The surface this binder covers is a patch of short helices and loops, where small alanines and glycines lie among aromatic rings and several arginines. It belongs to a methylated-DNA–[protein]-cysteine S-methyltransferase from Pseudomonadota, a DNA repair protein.

Target sequence: MKTLSTATFKYDFRAPGSQVEGPVRYAIGQTVLGKVLVARSQRGVCAIFLGEDEPALRDQLIAEFPDAETRADQALLARELNQVVGFIDKDTAEGVINLDIGGTAFEQKVWHALCGIPAGKTRSYGDVARDLGVPEAVRAVAGACAANVLAIAIPCHRVVRRDGSISGYRWGVERKRALLAGEAGAEPAA

The starting design is a 66-residue minibinder with three helices: MSEKEKYMLKAFKAYRKALKDGSENAKAEIAIFNAFADFLRKNFPDFFDDDDDDFFDAFFKLFRLR

Folding the sequences together gives this model.
């Protein structure tokens, strides 16, 4: 799998179906979109979740990585958390966050395609399915979008219906609407 | 959590496990997704109707349950 990079993220995909290495450590912070949980493995940031309730965010992390020991560690994650919060709140862009991306083979194909959608642009679920050579699998593409554990960094919020209307979002359609609105006013990087 | 939600969550976990077990085969994953989507419509019609918009709004929420 080719390594992808943006100004903020380095996208590293593990072998499909493989587990994270070592304990999963996490921190929780506050953004304009509500609370954010940022978690990392030995290889990099493996989860970014949005929500309102810290216990619920923690439970979702445990459910996502059931074979890994999970530990809170605000100090360890301070840099990554600040970078993610800054990215969401449109403050500063500092450094590169290494992502440790799992998922199934199909999920990785979908997520890889999503990473190419620039801010201010959208694709339909059908466009993504056609690009992957599986035009009949539009709904399964939406399923892979729902499975995305790296909010913002894998931009599933940029995938919409063919008519431009918003479908679902794992972190709530209002957050998706806010992300799209904010990106529509932004100029592309470089 | 209601008994209906407990059953739905159990089925969702089985679906996620089936995807993981077939993780190297995209065709199998697509088939497993389609079967689970059909299962949801048949067994939980109050939550998952035929309208894709309403279906996916509910489907995305499953990931917040677990």

All structures and binding effects described here come from computation, and none was measured in a laboratory. Each variant is built from, and compared with, the best design so far, called the parent. Substitutions are always in the binder.

Q: What does E to R at position 29 do? In helix 2, E29 hydrogen-bonds to target T104 and rests against F106, close to the like charge of E107.

A: Computed binding goes down sharply, and the binder finds no reliable placement. Arginine might seem a natural partner for target E107, but its long, flexible side chain probably cannot replace the fitted contacts of glutamate.

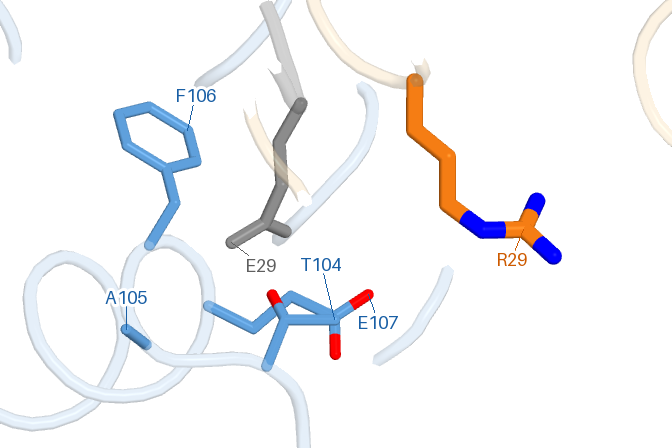
E to R at position 29 beside target T104, F106 and E107, with the old side chain gray, the new one orange and target residues blue. The close-ups each come from a single predicted structure, whose polar contacts are dashed; the discussion ignores those that don't recur across predictions.

Q: What about L to T at position 19, F to Y at position 55 and R to W at position 64? L19 grazes target T104 and E107, F55 grazes target R139, and R64 lies against target R170 and hydrogen-bonds to its backbone.

A: The variant comes out behind in the prediction. W64 keeps the hydrogen bond and also reaches target W171 and G172, while T19 and Y55 stay marginal. However, binder D52 and D53 lose their salt bridges to target R139 and R161, which may outweigh the added contact.

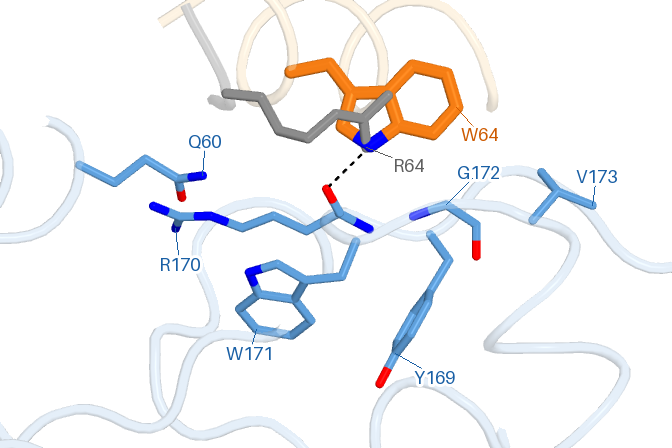
R to W at position 64, near target R170, W171 and G172.

Q: How does E to R at position 29 fare alongside F to L at position 56 and F to Y at position 60? In helix 3, F56 touches target R139 and A142, and F60 covers target C145, A146 and G168 through R170.

A: Predicted affinity decreases steeply, with no dependable binding mode. R29 alone had the same effect, so this says little about the other two substitutions.

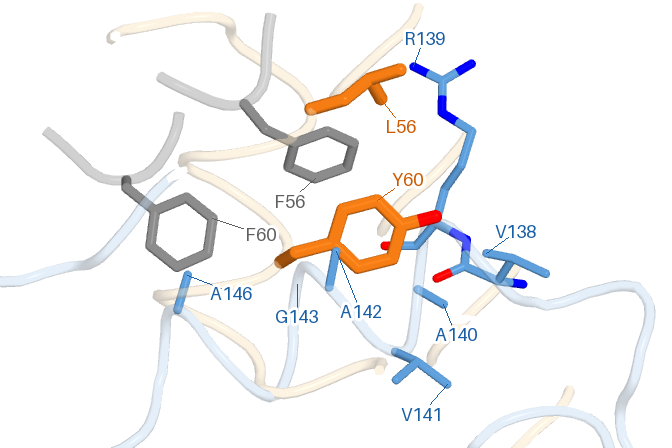
F to Y at position 60 and F to L at position 56, overlaid on the parent's pose near target R139, A142 and A146.

Q: Suppose the variant has S to E at position 23 and F to W at position 33? Loop residue S23 sits against target T104 and makes a backbone-to-backbone hydrogen bond with A105. F33, in helix 2, lies over target R139, A140 and G143.

A: It falls far behind in the prediction, and its placement is uncertain. Both new side chains are larger and could crowd a close fit, but their effects cannot be separated.

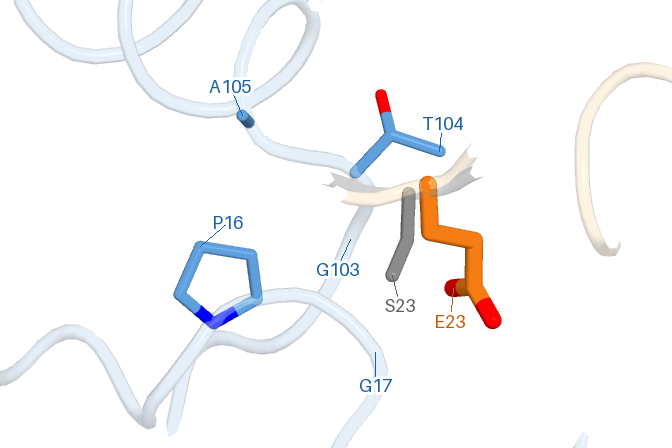
S to E at position 23, near target T104 and A105.

Q: What follows from F to D at position 63? This helix 3 ring rests on target A146, A147 and R170.

A: There is a large drop in computed binding, and no convincing complex forms. Aspartate could in principle pair with target R170, but it likely leaves the two alanines uncovered and brings charge to a nonpolar spot.

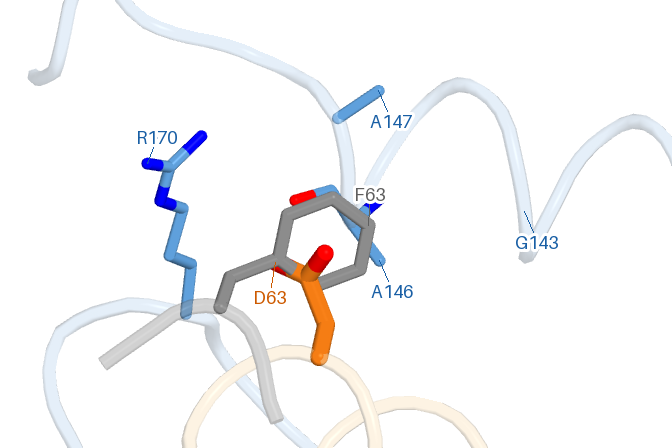
F to D at position 63, with target A146, A147 and R170.

Q: How about S to T at position 23 with D to T at position 53? S23 meets target T104 and A105, while D53 in helix 3 forms a salt bridge with target R161.

A: Predicted affinity decreases. T23 has no lasting contact with the target, and T53 still touches R161 but trades the salt bridge for a hydrogen bond through its backbone. Either loss could be responsible.

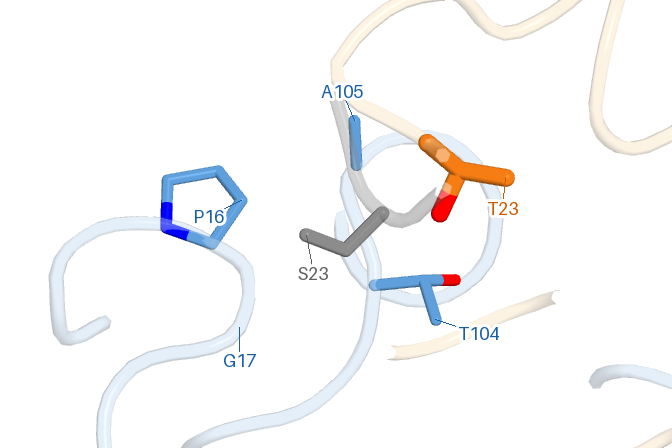
S to T at position 23, beside target T104 and A105.

Q: What happens with E to P at position 24 and F to Y at position 33? Loop residue E24 only brushes target A105, and F33 covers target R139, A140 and G143.

A: The variant trails the parent in the prediction. Y33 leaves target R139 for F106 and hydrogen-bonds to E107. Binder D38 gains a salt bridge to R139, but D52 and D53 lose theirs. The hydroxyl may pull the interface out of register, or proline may strain the loop.

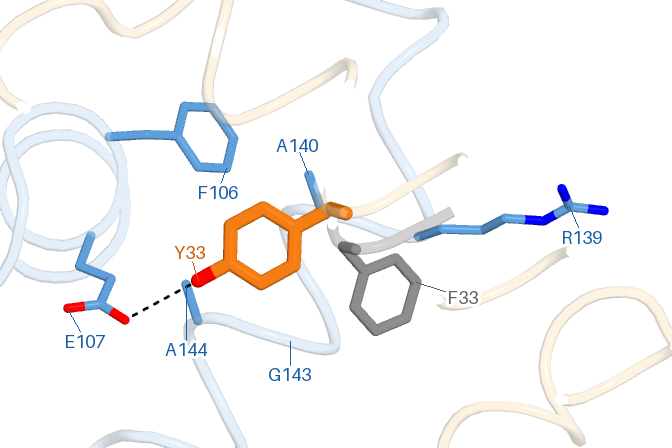
F to Y at position 33, among target F106, E107, A140 and G143.

Q: And D to S at position 49 with F to L at position 60? D49 is a loop residue with no stable target contact, while F60 spans target C145, A146 and G168 through R170.

A: Computed binding goes up, and this variant becomes the parent. L60 keeps the old contacts except target C145, binder F56 shifts from target R139 toward G168, and S49 stays clear. A smaller hydrophobic side chain may let helix 3 settle more comfortably, though removing a charge from the acidic loop could also contribute.

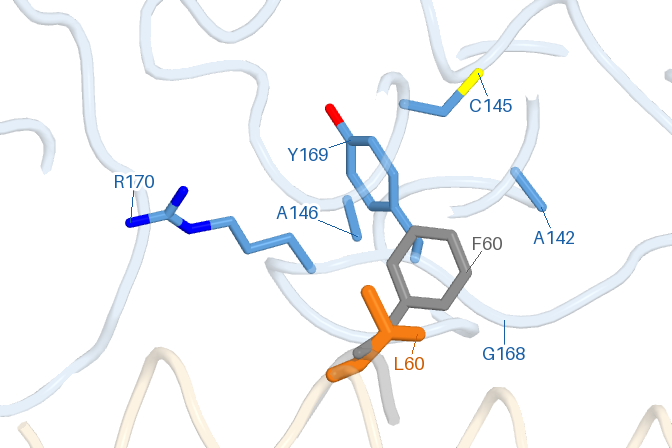
F to L at position 60, against target A146 and G168 through R170.

Q: What does L to M at position 60 change? L60 touches target A146, G168, Y169 and R170.

A: Predicted affinity decreases. M60 retains target A146 and G168 but loses Y169 and R170. Both side chains are hydrophobic, so shape is the likely issue, with a branched one fitting this site better.

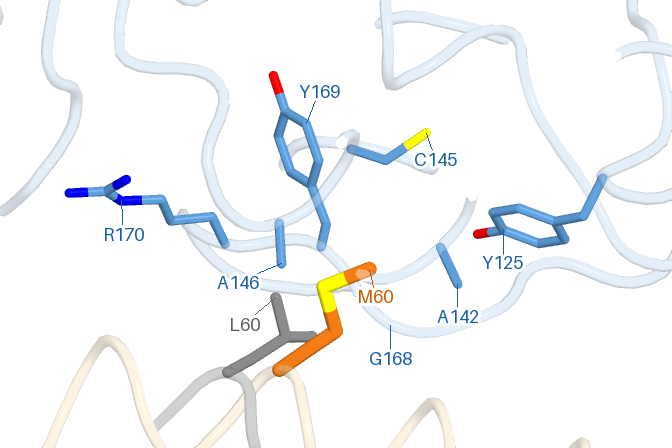
L to M at position 60, near target A146, G168, Y169 and R170.

Q: What about E to L at position 29? In this parent, E29 lies against target T104 and F106, hydrogen-bonding to T104 and to the F106 backbone.

A: Computed binding goes down a long way, and the binder has no well-defined position. Leucine's side chain cannot hydrogen-bond, which suggests that hydrophobic contact alone is insufficient here.

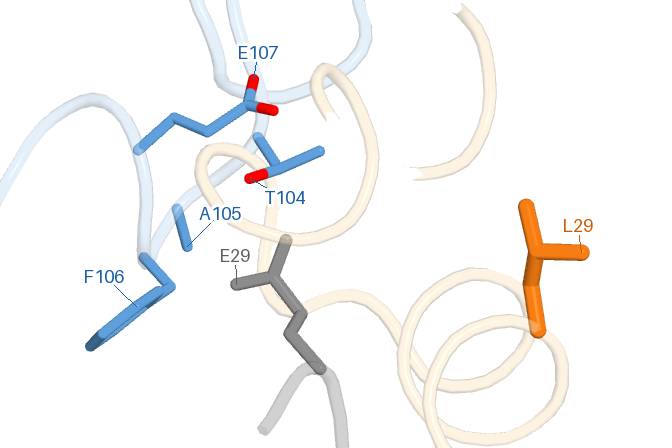
E to L at position 29, overlaid on the parent's pose beside target T104 through E107.

Q: How do R to I at position 41, F to I at position 56 and L to I at position 60 work together? R41 in helix 2 sits near the like charge of target R139. F56 touches target A142 and G168, and L60 touches target A146 and G168 through R170.

A: The variant comes out ahead in the prediction, and all three are kept. I56 nestles against target Y125 and A142, and I60 against G168 and Y169. I41 hardly meets target R139, which gains a salt bridge from binder D50 and contact with F55. Relief of charge repulsion and a closer helix 3 fit are both plausible reasons.

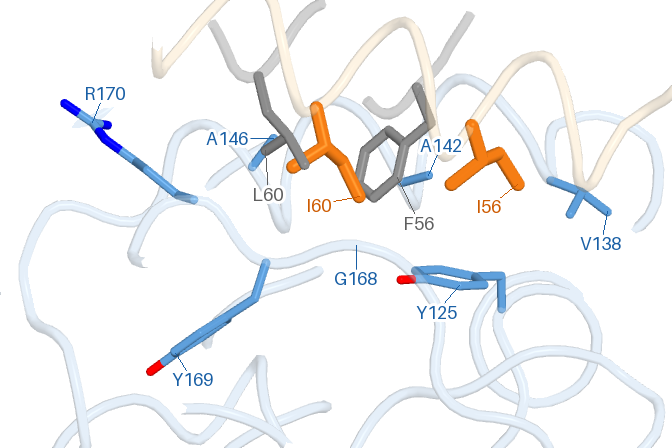
L to I at position 60 and F to I at position 56, with target Y125, A142, G168 and Y169.

Q: What comes of F to H at position 33 and I to L at position 60? F33 now rests on target R139 and A140, and I60 on target G168 and Y169.

A: Predicted affinity decreases. H33 exchanges target R139 for G143, L60 exchanges Y169 for A146, and binder F63 slips off target A147. Leucine served in an earlier parent, so the more polar histidine is a reasonable suspect, although either change may cost something.

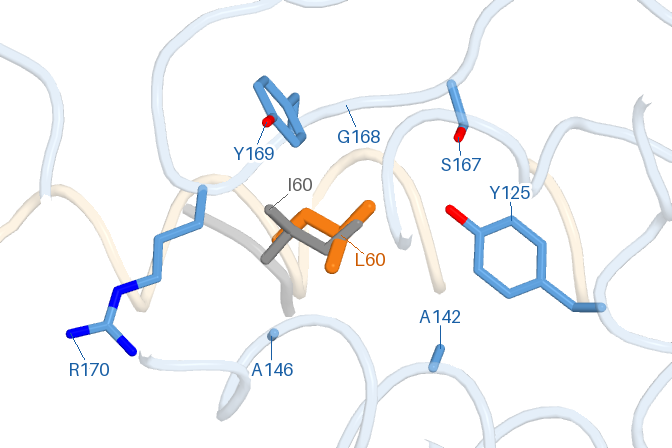
I to L at position 60, near target A146, G168 and Y169.

Q: What about R to K at position 16, F to W at position 33 and R to F at position 64? R16 in helix 1 forms a salt bridge with target E107, F33 touches target R139 and A140, and R64 hydrogen-bonds to the backbone of target R170.

A: This one ends up behind in the prediction. K16 makes no consistent contact, W33 moves from target R139 toward G143, and F64 meets target A146 and R170 without the hydrogen bond. New contacts with target R162 apparently do not compensate, but no single substitution can be blamed.

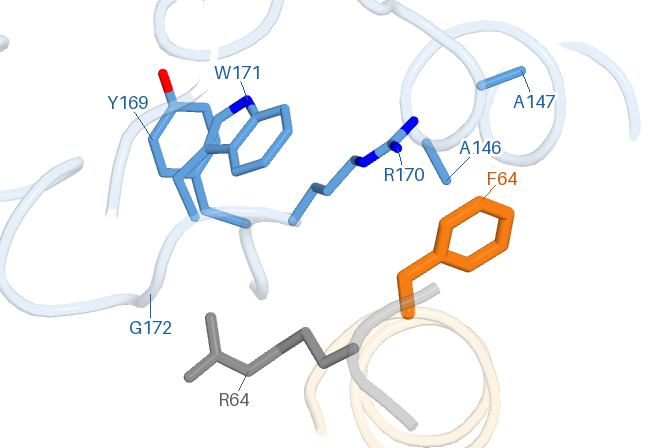
R to F at position 64, beside target A146 and R170.

Q: How does this parent take E to R at position 29 with D to E at position 53? E29 hydrogen-bonds to target T104 and the backbone of A105 and F106, and D53 leans on target R161.

A: Computed binding goes down markedly. R29 keeps only a touch on target T104, and binder R16 and S23 lose their holds on target E107, T104 and A105. E53 adds a hydrogen bond to the backbone of target R162. The damage clusters around position 29, pointing to the arginine.

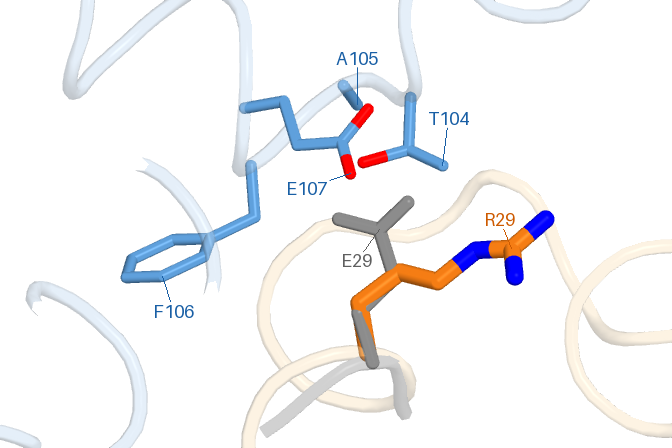
E to R at position 29, with target T104 through E107.

Q: And D to E at position 53 by itself, where D53 touches target R161?

A: Predicted affinity is essentially unchanged, and the parent stays. E53 remains against target R161 and hydrogen-bonds to the R162 backbone. Either acid seems acceptable, which implicates R29 in the previous result.

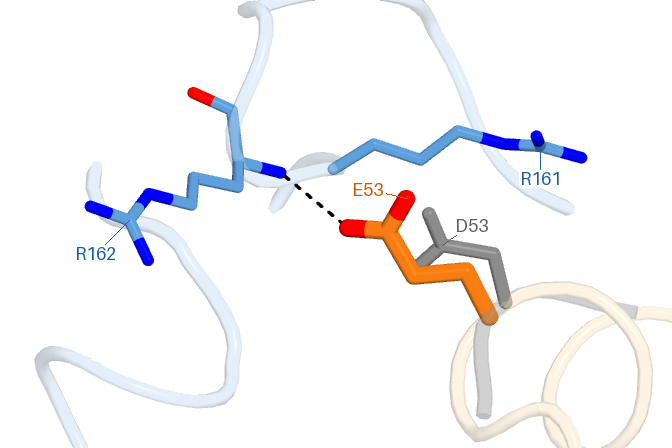
D to E at position 53, near target R161 and R162.

Q: What does E to Y at position 29 do? E29 is still lodged against target T104 and F106, hydrogen-bonded to T104 and the nearby backbone.

A: Predicted affinity increases, so Y29 is carried forward. It lies against target T104, F106 and E107 and hydrogen-bonds to E107, while binder R16 switches its salt bridge to target E64. Tyrosine probably succeeds by combining a hydrogen bond, which leucine cannot offer, with a rigid ring, which arginine lacks.

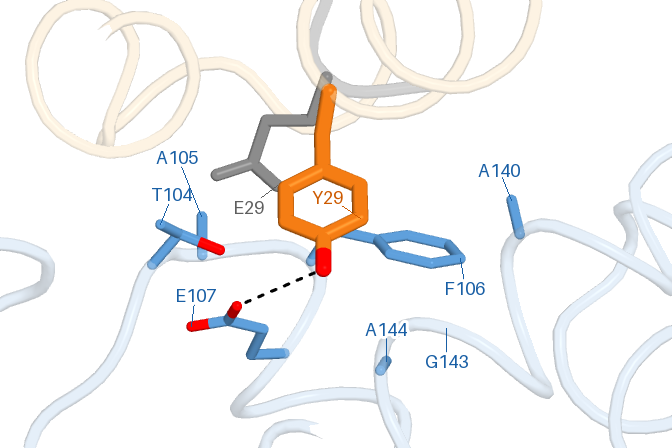
E to Y at position 29, among target T104, F106, E107 and A140.

Q: What about F to M at position 33 with R to L at position 66? F33 touches target R139 and A140, and R66, at the chain's end, has no persistent target contact.

A: The variant pulls ahead in the prediction and becomes the parent. M33 keeps the same partners, and L66 just grazes target R170. Binder Y29 now reaches target A140, and binder D54 gains a salt bridge to target R161. Flexible methionine may make room for the tyrosine, though shedding a positive charge could help too.

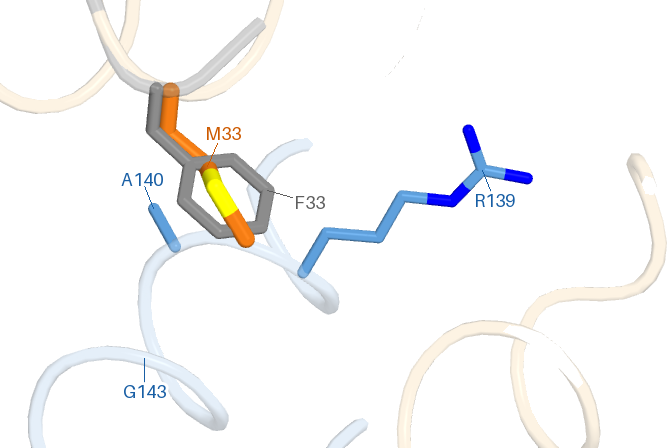
F to M at position 33, over target R139 and A140.

Q: What happens with D to V at position 51? This loop aspartate makes only glancing contact with target R139 and R162.

A: Computed binding goes down heavily, leaving no credible docked arrangement. Such light contacts do not explain the size of the drop. Aspartate may shape the loop leading into helix 3, or attract the arginines from a distance.

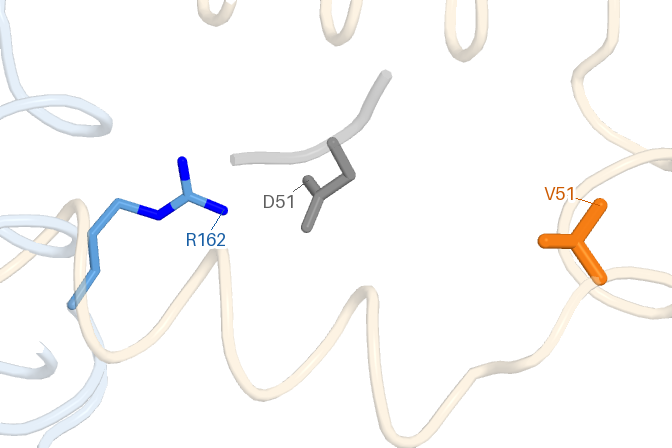
D to V at position 51, overlaid on the parent's pose near target R162.

The best design overall is the one that introduced M33 and L66, and it also carries Y29, I41, S49, I56 and I60. It comes out far ahead of the start in the prediction, with a confidently modelled interface.

Final sequence: MSEKEKYMLKAFKAYRKALKDGSENAKAYIAIMNAFADFLIKNFPDFFSDDDDDFIDAFIKLFRLL

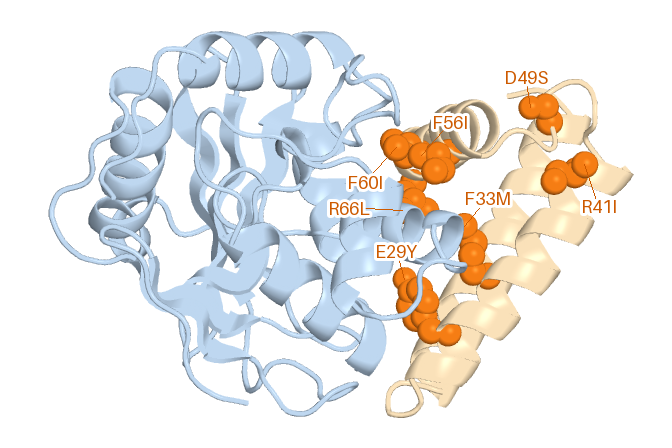
The final complex, with the target pale blue, the binder pale orange and side chains that differ from the start as orange spheres.

Along helix 2, the predictions favor tyrosine at position 29, lying against target T104 and F106 and hydrogen-bonding to E107. Beside it, I30 covers target F106, V134 and A137, and a nonpolar residue such as M33 covers R139 and A140. A small serine at position 23 keeps the backbone hydrogen bond to target A105. Along helix 3, they favor branched hydrophobic side chains at positions 56 and 60, facing target Y125, A142, G168 and Y169, with F63 over target A146 and A147. The aspartates from position 50 through 57 supply negative charge for target R139 and R161.

The clearest things to avoid in the predictions are arginine or leucine at position 29, valine at 51, methionine at 60 and aspartate at 63. Larger residues at 23, larger or more polar rings at 33 and aromatics at 64 also look unfavorable, though each was tried only alongside other substitutions.